# Sequence replacements in a nanobody against a DUF4309 domain-containing protein

The target is a DUF4309 domain-containing protein from Bacillales, and the binder is a nanobody (VHH).

Target sequence: MRKWVCMTVVAGLIVGGCSPNTSVSTDSKQPPVSEQKQEAGNSGDDQKQEKQTATVRQIILDDQFLKQLSKNEISGFDIHIGMKRDEVSALYGKVTKQDYWDGGRYEAFEKLESALIYFDGQDRVYGIDLAGLHLNETNLDTIRKNLGAPVSEEKSMADEDFVMFFEAGDNSLFISAKDEQSPADKIRIINKKMIEESPQKE

Starting nanobody: QVQLVESGGGLVQPGGRLRLSCAASGFIFGYVKMQWYRQSPGTERELVAAINGFTDSIDYGDSVKGRFTISRDNAKTTVYLEMNSLKPEDTATYYCSAKFGRTEYWGRGTQVTVSS

This is the structural model for those sequences.
């Protein structure tokens, strides 16, 4: 985790992800979000290099989010808890980084910016780390209004971080920020029961 | 279930060094906040160091800043406490702790004694 989050968040590619080790990744460049905005109808550039670009997704933190998450669905995202690794790879291309962690495997994918996907022993998604650039809403007061009161909140005095914790069925949701007045900079979704029941073997 | 086993304690002279290890078993190591606490007889348990598995934040108690370093090895599911410039006041039982949400796990502790 630490190595992931200290990397250059601007590129959005994971060699440590966009995690605030020392809170450095909190205010990385916010990409434009409204891809519902036009696709310029004429983008027919046949000379386009075969360079694949990472995709930013807009997680929709509205008043239905926790209800959907309790069903393993993540509003605004096409990965869900329980999804098979082959399906993730079909959506987001080649793995660009992987490591084994805590009986599971986490991977970054070439077409999915600033994200780590965690797989259990049956190669099912049990967890997801996403940088704040994936969120439709990063204001903590608005998030509380939409999701309701967190189960708990925790503040680190040394590294100046702030974490809200929510539960949704068997899923745990963590949202971090540099402090209570800063925008959310990362979320983590974990189905602890899945990984405990189906750990990977090394 | 997460289980925590501390090791590496012992007797050391003032100014000496020790390295404590906390071997975790259970497959949630990367998601928990790992902590070292210590307790001397007649005192309350105090935080020594912590490393958050989500944010990677590190906290140290004021009395150990600059002398102790917490680190983790995810492949071995182990947390370490490197203790330098040890003082008699560091004499205590050192406990490893893991926290996920509201759930907290504790090891049995390892004794560190700093005496000439």
């Amino acid at each position: 985790m630490r190595k992931w989050v200290c990397m250059t968040v601007v590129a959005g590619l994971i060699v440590g992800g966009c995690s605030p080790n020392t809170s450095v990744s909190t205010d990385s460049k916010q990409p434009p979000v409204s891809e519902q905005k036009q696709e310029a109808g004429n983008s027919g550039d046949d000379q386009k290099q075969e360079k694949q670009t990472a995709t930013v997704r807009q997680i929709i933190l509205d008043d239905q989010f926790l209800k959907q998450l309790s069903k393993n669905e993540i509003s605004g995202f096409d990965i869900h808890i329980g999804m098979k690794r082959d399906e993730v790879s079909a959506l987001y291309g080649k793995v660009t980084k992987q490591d084994y962690w805590d009986g599971g495997r986490y991977e970054a994918f070439e077409k999915l910016e600033s994200a780590l996907i965690y797989f259990d022993g049956q190669d099912r998604v049990y967890g997801i780390d996403l940088a704040g650039l994936h969120l439709n809403e990063t204001n903590l007061d608005t998030i509380r209004k939409n999701l309701g009161a967190p189960v708990s909140e925790e503040k680190s005095m040394a590294d100046e971080d702030f974490v809200m914790f929510f539960e949704a069925g068997d899923n745990s949701l963590f949202i971090s920020a540099k402090d209570e007045q800063s925008p959310a900079d990362k979320i983590r979704i974990i189905n602890k029961k899945m990984i405990e029941e189906s750990p990977q073997k090394e | 279930q997460v289980q925590l086993v501390e090791s590496g304690g012992g007797l050391v002279q003032p100014g000496g060094r020790l390295r404590l290890s906390c071997a975790a078993s259970g497959f949630i190591f990367g998601y928990v906040k790992m902590q070292w606490y210590r307790q001397s007889p007649g005192t309350e348990r105090e935080l020594v160091a912590a490393i958050n598995g989500f944010t990677d934040s590190i906290d140290y108690g004021d009395s150990v800043k600059g002398r102790f370093t917490i680190s983790r090895d995810n492949a071995k599911t182990t947390v370490y406490l490197e203790m330098n410039s040890l003082k008699p006041e560091d004499t205590a039982t050192y406990y490893c702790s893991a926290k996920f949400g509201r759930t907290e796990y504790w090891g049995r502790g390892t004794q560190v004694t700093v005496s000439s």

Structures and outcomes alike were computed, not measured, and real binding may differ from what is described here. Residues are numbered sequentially along each chain as shown, so nanobody positions may not match standard antibody schemes.

1. The first candidate carried K33N/F100Y, in CDR1 and CDR3 of the nanobody, and predicted binding was greatly reduced. In the baseline, binder K33 formed a salt bridge with target E154, while binder F100 packed against target S172, F174, I190 and K192. The model did not settle on a reliable placement for the candidate, so its new contacts cannot be read. Asparagine is uncharged and cannot replace the salt bridge, which probably contributed. The starting design remained the baseline.

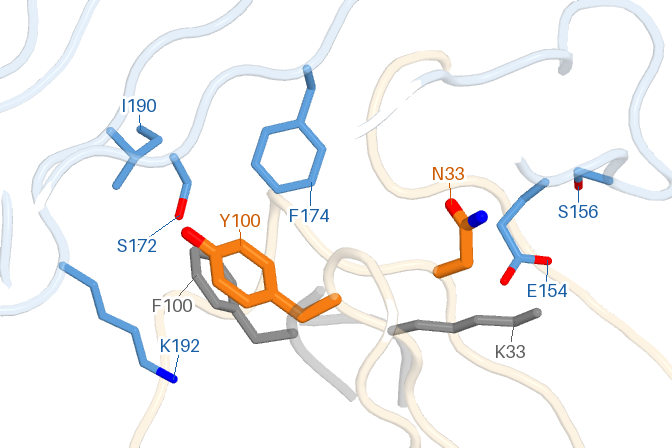
K33N/F100Y, with the old side chains in gray, the new ones in orange and target residues including E154, S172, F174 and I190 in blue. Each close-up shows one of several predicted models, with close polar atoms joined by dashes; the text follows the consensus of the predictions, so the two can differ.

2. I28T/D56G changed one residue in CDR1 and one in CDR2, and the candidate was predicted to bind much worse. Binder I28 had packed on target K192 and I195, and its backbone had hydrogen-bonded to target D102. Binder D56 had only grazed target M1 and D159. Again no dependable placement emerged. Threonine is smaller and more polar than isoleucine, a plausible handicap beside I195, but the effect of D56G was not separated. The baseline was unchanged.

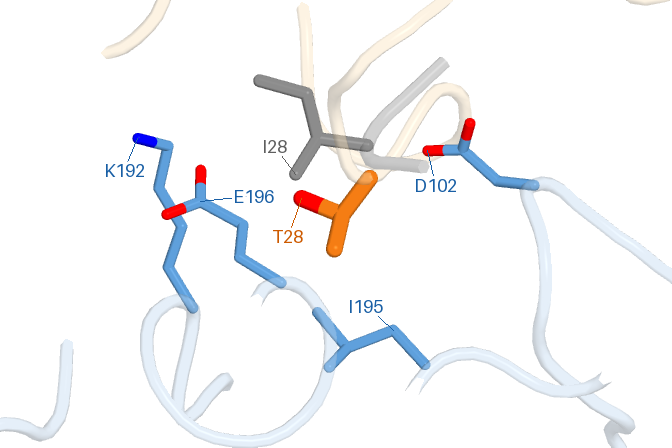
I28T, with the variant laid onto the earlier design's pose, near target D102, K192, I195 and E196.

3. With K33E/R102W, a charge reversal in CDR1 and an aromatic replacement in CDR3, predicted binding was again reduced by a large margin. Binder K33 had paired with target E154, and binder R102 had packed on target V151. The candidate's interface was not predicted with confidence. A glutamate at position 33 would bring a second negative charge towards E154, so repulsion is a likely factor, though R102W may also have done harm. The starting design was kept.

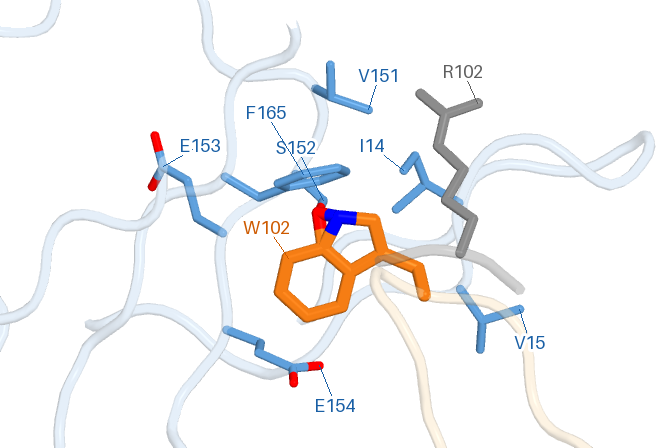
K33E/R102W, showing R102W with target residues including V151, E153, E154 and F165.

4. Y31L/V32Y replaced two neighbouring CDR1 residues, and predicted binding was greatly improved. Binder Y31 had packed on target Y118, Y126, R188 and I190 and hydrogen-bonded to Y126; L31 kept only the packing on I190. V32 had made no steady contact, whereas Y32 packed on target K192. The pose shifted, and binder R102 gained packing and a salt bridge with target E167, while I28 lost its packing on K192. The new R102–E167 charge pairing may account for part of the gain, but the two replacements were not tested apart. This candidate became the baseline.

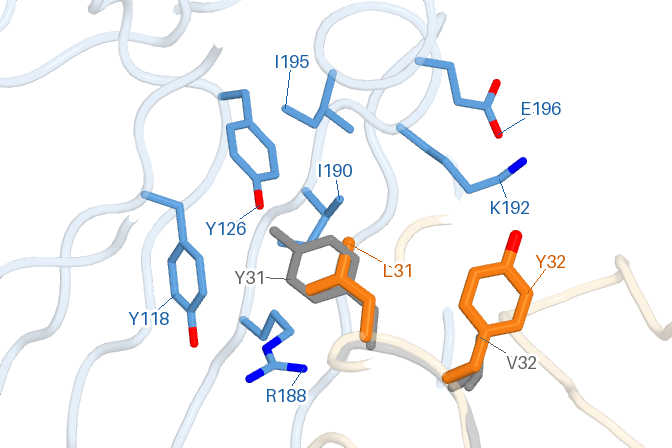
Y31L/V32Y near target Y118, Y126, R188, I190 and K192.

5. G53S/S57N altered two CDR2 positions, and the candidate was predicted to bind better than the new baseline. S53 preserved the backbone hydrogen bond that G53 had made to target R188. At position 57, serine had packed on target D159 and hydrogen-bonded to D161; asparagine packed on D161 instead. The pose shifted and binder D59 lost its hydrogen bond to target S156. These contacts show no clear source for the improvement. Both replacements were carried forward.

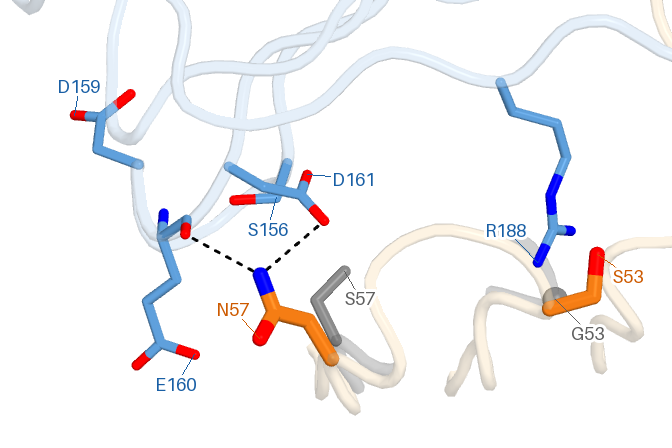
G53S/S57N near target S156, D159, E160, D161 and R188.

6. F54Y/G101P combined a CDR2 replacement with one in CDR3, and predicted binding was severely reduced. Binder F54 had packed on target V163, F174, I175, S176, K186, I187 and R188. Y54 kept the backbone hydrogen bond to K186 but packed only on V163, F174, K186 and R188. P101 gained packing on target F165 and F174, where G101 had made only slight contact. Elsewhere, S53 lost its backbone bond to R188 and R102 its packing on V151. The added hydroxyl of tyrosine may suit this partly greasy surface less well, but G101P could equally be responsible. The baseline stood.

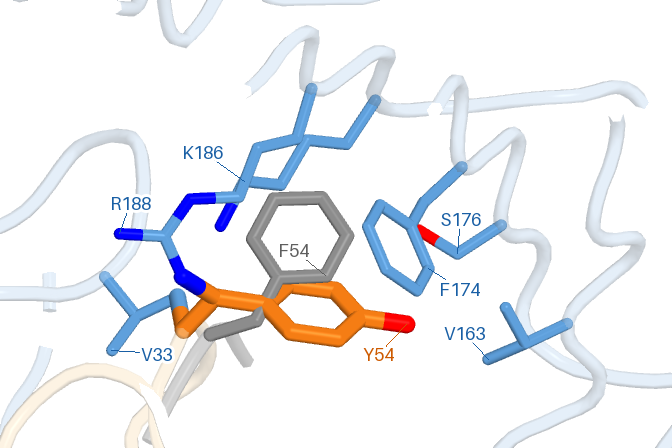
F54Y, with the old binder laid onto the new pose, near target V163, F174, S176, K186 and R188.

7. F100Y/R102Y placed two tyrosines in CDR3, and the candidate was predicted to bind worse. Y100 still packed on target S172, F174 and K192 and added a hydrogen bond to S172, but lost contact with I190. Y102 packed on target V151, F165 and E167 and hydrogen-bonded to E167, in place of the salt bridge R102 had formed there. Losing that charge pairing is one possible reason, though the contact count alone would not have suggested a decline. The earlier design was retained.

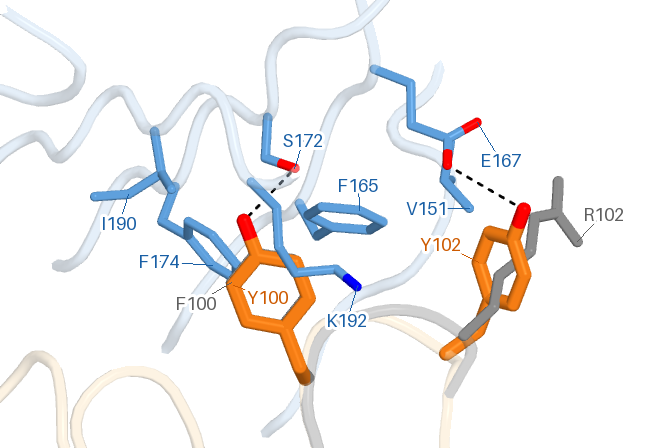
F100Y/R102Y, with the old binder laid onto the new pose, near target V151, F165, E167, S172 and F174.

8. S53L/D59T, both in CDR2, led to a large reduction in predicted binding. S53 had held target R188 through a backbone hydrogen bond; L53 merely brushed target W101. D59 had packed on target S156 and M157 and used its side chain to hydrogen-bond to the M157 backbone, but T59 made only weak contacts from M157 to E160. Binder F29 gained packing on D102. The loss of both hydrogen bonds probably outweighed that gain. Neither replacement was kept.

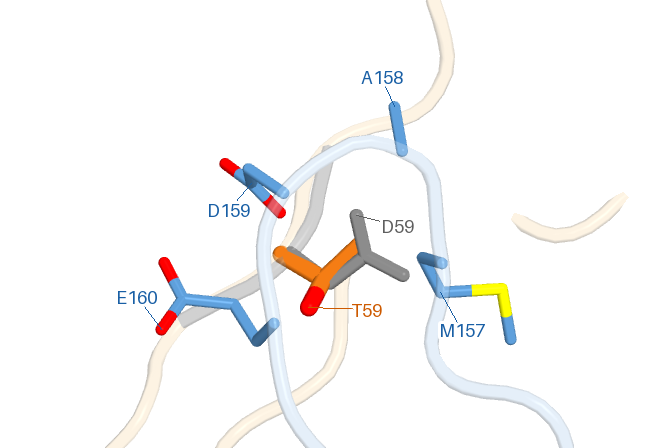
S53L/D59T, showing D59T with the old binder laid onto the new pose, near target M157, A158, D159 and E160.

9. For I28R/T55Y, in CDR1 and CDR2, predicted binding was much reduced. I28 had packed on target G103 and I195. R28 packed on I195 and E196, and its side chain hydrogen-bonded to the backbones of D102 and I195. T55 had packed on and hydrogen-bonded to target D161, whereas Y55 moved to K186. Binder Y32, L47 and D59 gained contacts, but S53 lost its bond to R188 and F54 its packing on V163 and F174. The bulk of Y55 may have disturbed neighbouring CDR2 contacts. The baseline was not replaced.

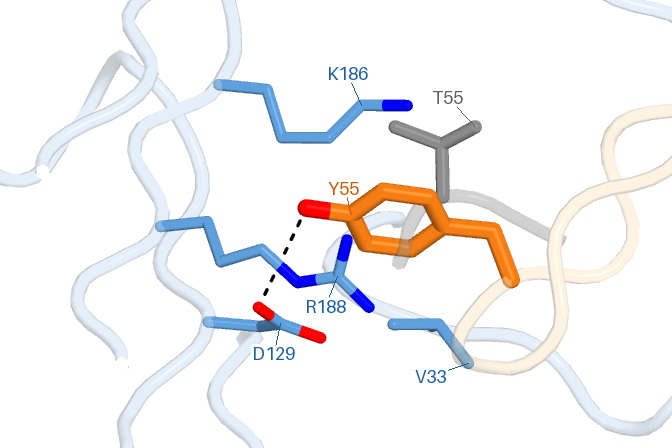
I28R/T55Y, showing T55Y with the old binder laid onto the new pose, near target D129, K186 and R188.

10. K33H/T55P, again spanning CDR1 and CDR2, was predicted to bind far worse. The nanobody adopted a different pose: H33 packed on target M7 rather than pairing with E154, and P55 lightly touched K186 rather than bonding to D161. Proline has no side-chain hydroxyl with which to restore the T55–D161 hydrogen bond, a likely weakness, but the wholesale change of pose prevents a finer assignment. The baseline remained in use.

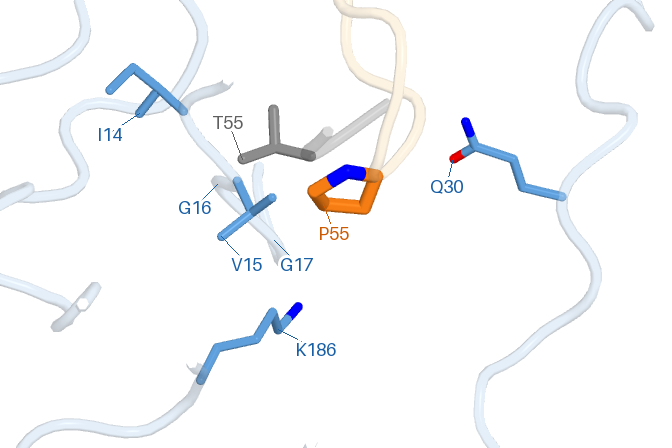
K33H/T55P, showing T55P with the old binder laid onto the new pose, near target I14, V15, Q30 and K186.

11. The I28Y/F54I candidate showed a large drop in predicted binding. Y28 retained packing on target G103 and I195 and extended it to E196 and P199. In CDR2, however, I54 only skimmed target W101, D129, K186 and R188, losing the broad packing of F54 and its backbone hydrogen bond to K186. S53 also lost its bond to R188. Isoleucine is hydrophobic but lacks an aromatic ring, which may explain the poorer fit at position 54. The previous design was kept.

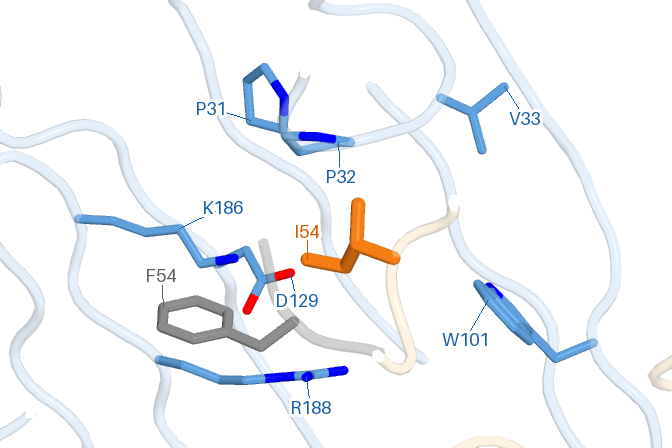
I28Y/F54I, showing F54I with the old binder laid onto the new pose, near target V33, W101, D129, K186 and R188.

12. T55W/G101I introduced larger side chains into CDR2 and CDR3, and predicted binding was sharply reduced. T55 had contacted target D161 by packing and a hydrogen bond, while G101 had lightly touched F165 and F174. No trustworthy interface was obtained for the candidate. Tryptophan is far bulkier than threonine and may not fit beside D161, but the contribution of G101I is unknown. The baseline did not change.

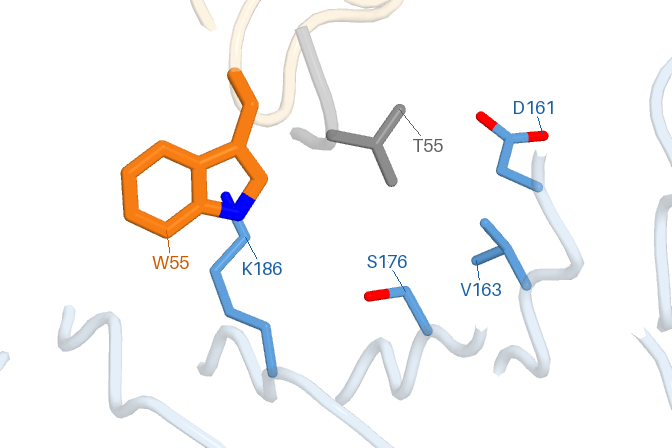
T55W/G101I, showing T55W with the variant laid onto the earlier design's pose, near target D161, V163, S176 and K186.

13. F100Y/R102T left predicted binding essentially unchanged. Y100 packed on target S172, F174 and K192 and hydrogen-bonded to S172, but no longer packed on I190. T102 gave up the salt bridge with E167 and the packing on V151, and packed on F165 instead. The added hydrogen bond may have offset some of the lost contacts. Compared with F100Y/R102Y, this candidate differs only at position 102, where threonine was therefore predicted to serve better than tyrosine alongside Y100. With no gain, the baseline was retained.

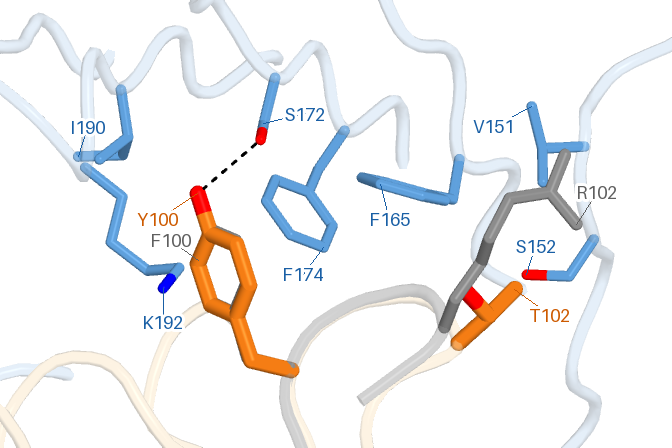
F100Y/R102T, with the old binder laid onto the new pose, near target V151, F165, S172, F174 and I190.

14. I28G/K33R, two CDR1 replacements, greatly reduced predicted binding. G28 only grazed target D102 and E196, losing the packing of I28 on G103 and I195. R33, although still positively charged, made no steady contact with the target, so the salt bridge to E154 disappeared. Arginine's different size and shape may not suit the place lysine occupied. Neither replacement was adopted.

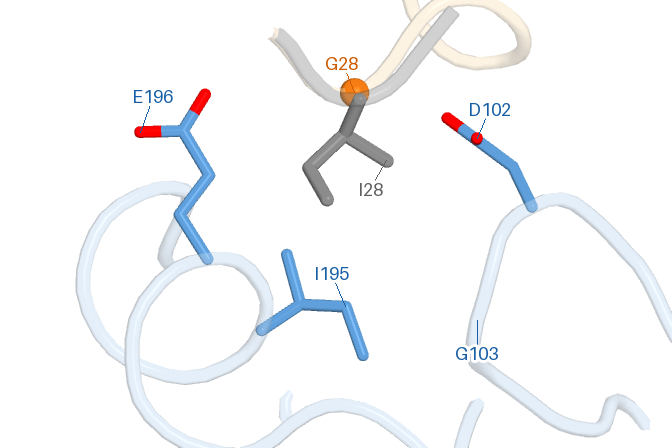
I28G/K33R, showing I28G near target D102, G103, I195 and E196.

15. Y32Q/R102W, in CDR1 and CDR3, was predicted to bind much worse. In the baseline, Y32 lay only lightly against target K192 and E196, while R102 packed on V151 and E167 and formed a salt bridge with E167. The candidate's placement was uncertain, leaving no contacts to compare. Tryptophan cannot supply the positive charge of arginine, but that loss alone is a doubtful explanation, since R102T was tolerated beside F100Y. The baseline was preserved.

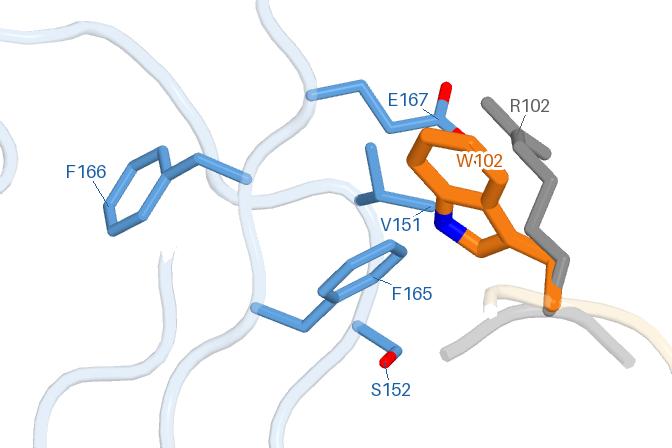
Y32Q/R102W, showing R102W with the variant laid onto the earlier design's pose, near target V151, F165 and E167.

16. With N57S/R102V, in CDR2 and CDR3, predicted binding was about the same. S57 hydrogen-bonded to target D161, where N57 had packed. V102 lost the salt bridge with E167 and the packing on V151 but packed on F165, and L31 gained packing on W101. Hydrophobic contact between valine and F165 may have compensated for some of the lost charge pairing. The baseline was left in place.

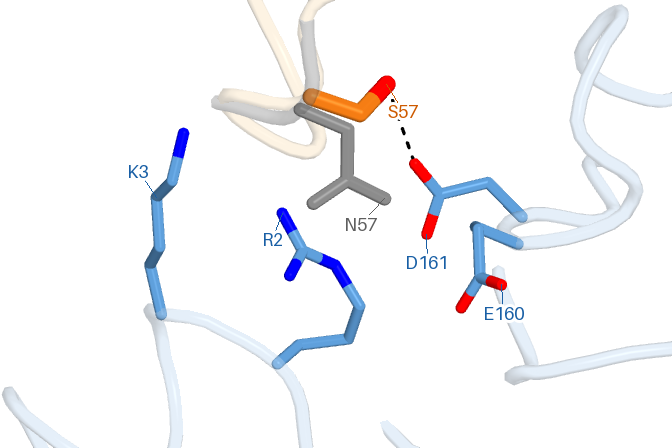
N57S/R102V, showing N57S near target R2, K3, E160 and D161.

17. S53R/F54Y changed adjacent CDR2 residues, and predicted binding fell by a large margin. R53 found no steady partner, and the backbone bond to target R188 was lost. Y54 left its former surface and only lightly met target C6 and T8. T55 lost its contacts with D161; D59 regained a hydrogen bond to S156 but lost the one to the M157 backbone. Positive R53 may be repelled by nearby R188, though F54Y was changed at the same time. The baseline was kept.

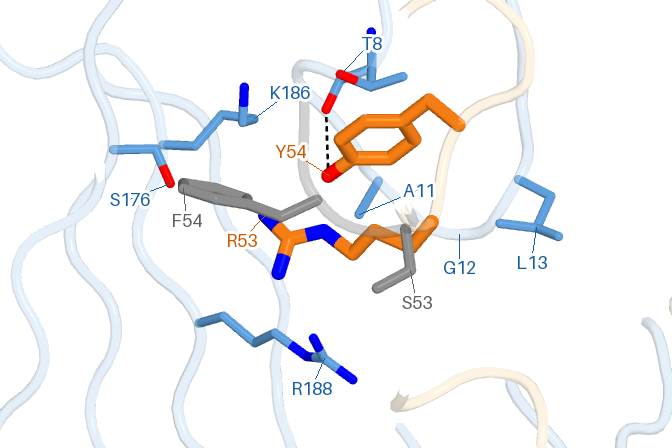
S53R/F54Y, with the old binder laid onto the new pose, near target T8, L13, S176, K186 and R188.

18. L31Y/F100L, in CDR1 and CDR3, was predicted to bind far worse. Y31 recovered packing on target Y118, Y126, R188 and I190 and the hydrogen bond to Y126, and added W101. L100 packed only on F174, losing S172, I190 and K192, and S53 lost its bond to R188. G30 gained a backbone hydrogen bond to D102. The smaller, non-aromatic leucine at position 100 may have cost more than Y31 returned. The baseline was unchanged.

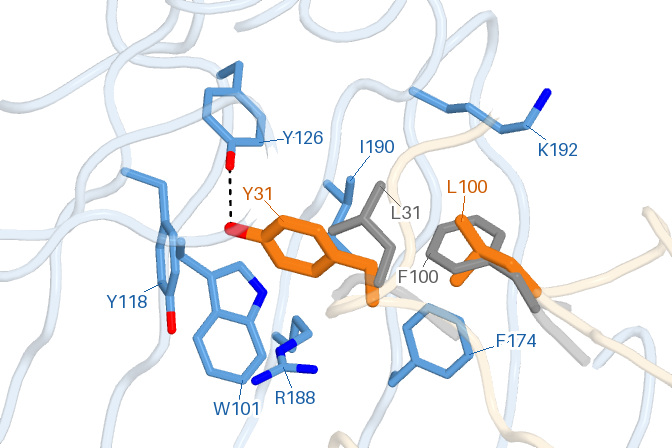
L31Y/F100L near target W101, Y118, Y126, F174 and I190.

The best design overall was therefore the one reached with G53S/S57N on top of Y31L/V32Y. It was predicted to bind far better than the starting nanobody, with a confident interface.

Final nanobody: QVQLVESGGGLVQPGGRLRLSCAASGFIFGLYKMQWYRQSPGTERELVAAINSFTDNIDYGDSVKGRFTISRDNAKTTVYLEMNSLKPEDTATYYCSAKFGRTEYWGRGTQVTVSS

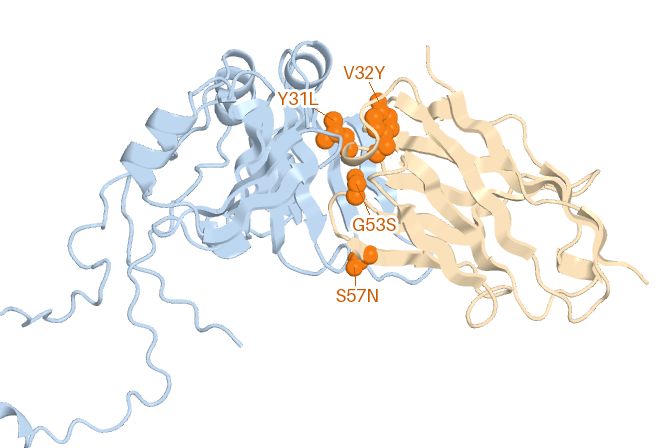
The whole final complex, with the target in pale blue, the binder in pale orange and the side chains that differ from the start as orange spheres.

The predictions favor a nanobody that meets this target with a few well-matched anchors. At position 33, lysine suits E154: asparagine, glutamate, histidine and arginine all appeared in much weaker candidates. F54 provides a broad aromatic contact from V163 to R188, and candidates with tyrosine or isoleucine there fared poorly. T55 is best left small and able to hydrogen-bond to D161, avoiding tyrosine, tryptophan and proline. Isoleucine at position 28 is favored for packing near I195, and D59 for its polar contacts around S156 and M157. Position 53 calls for a small residue that lets the backbone reach R188, rather than leucine or arginine.

Other positions allow more freedom. Position 57 accepted serine or asparagine near D161. At position 100, an aromatic residue is favored against F174, with tyrosine tolerated in one pairing. R102 can pair with E167, but threonine and valine were also tolerated in their pairings; tyrosine and tryptophan are less promising. L31 with Y32 is a favorable combination, although their separate effects are unknown. Glycine at position 101 is the cautious choice, since proline and isoleucine appeared only in much weaker candidates. Because every candidate carried two replacements, most of these preferences remain provisional.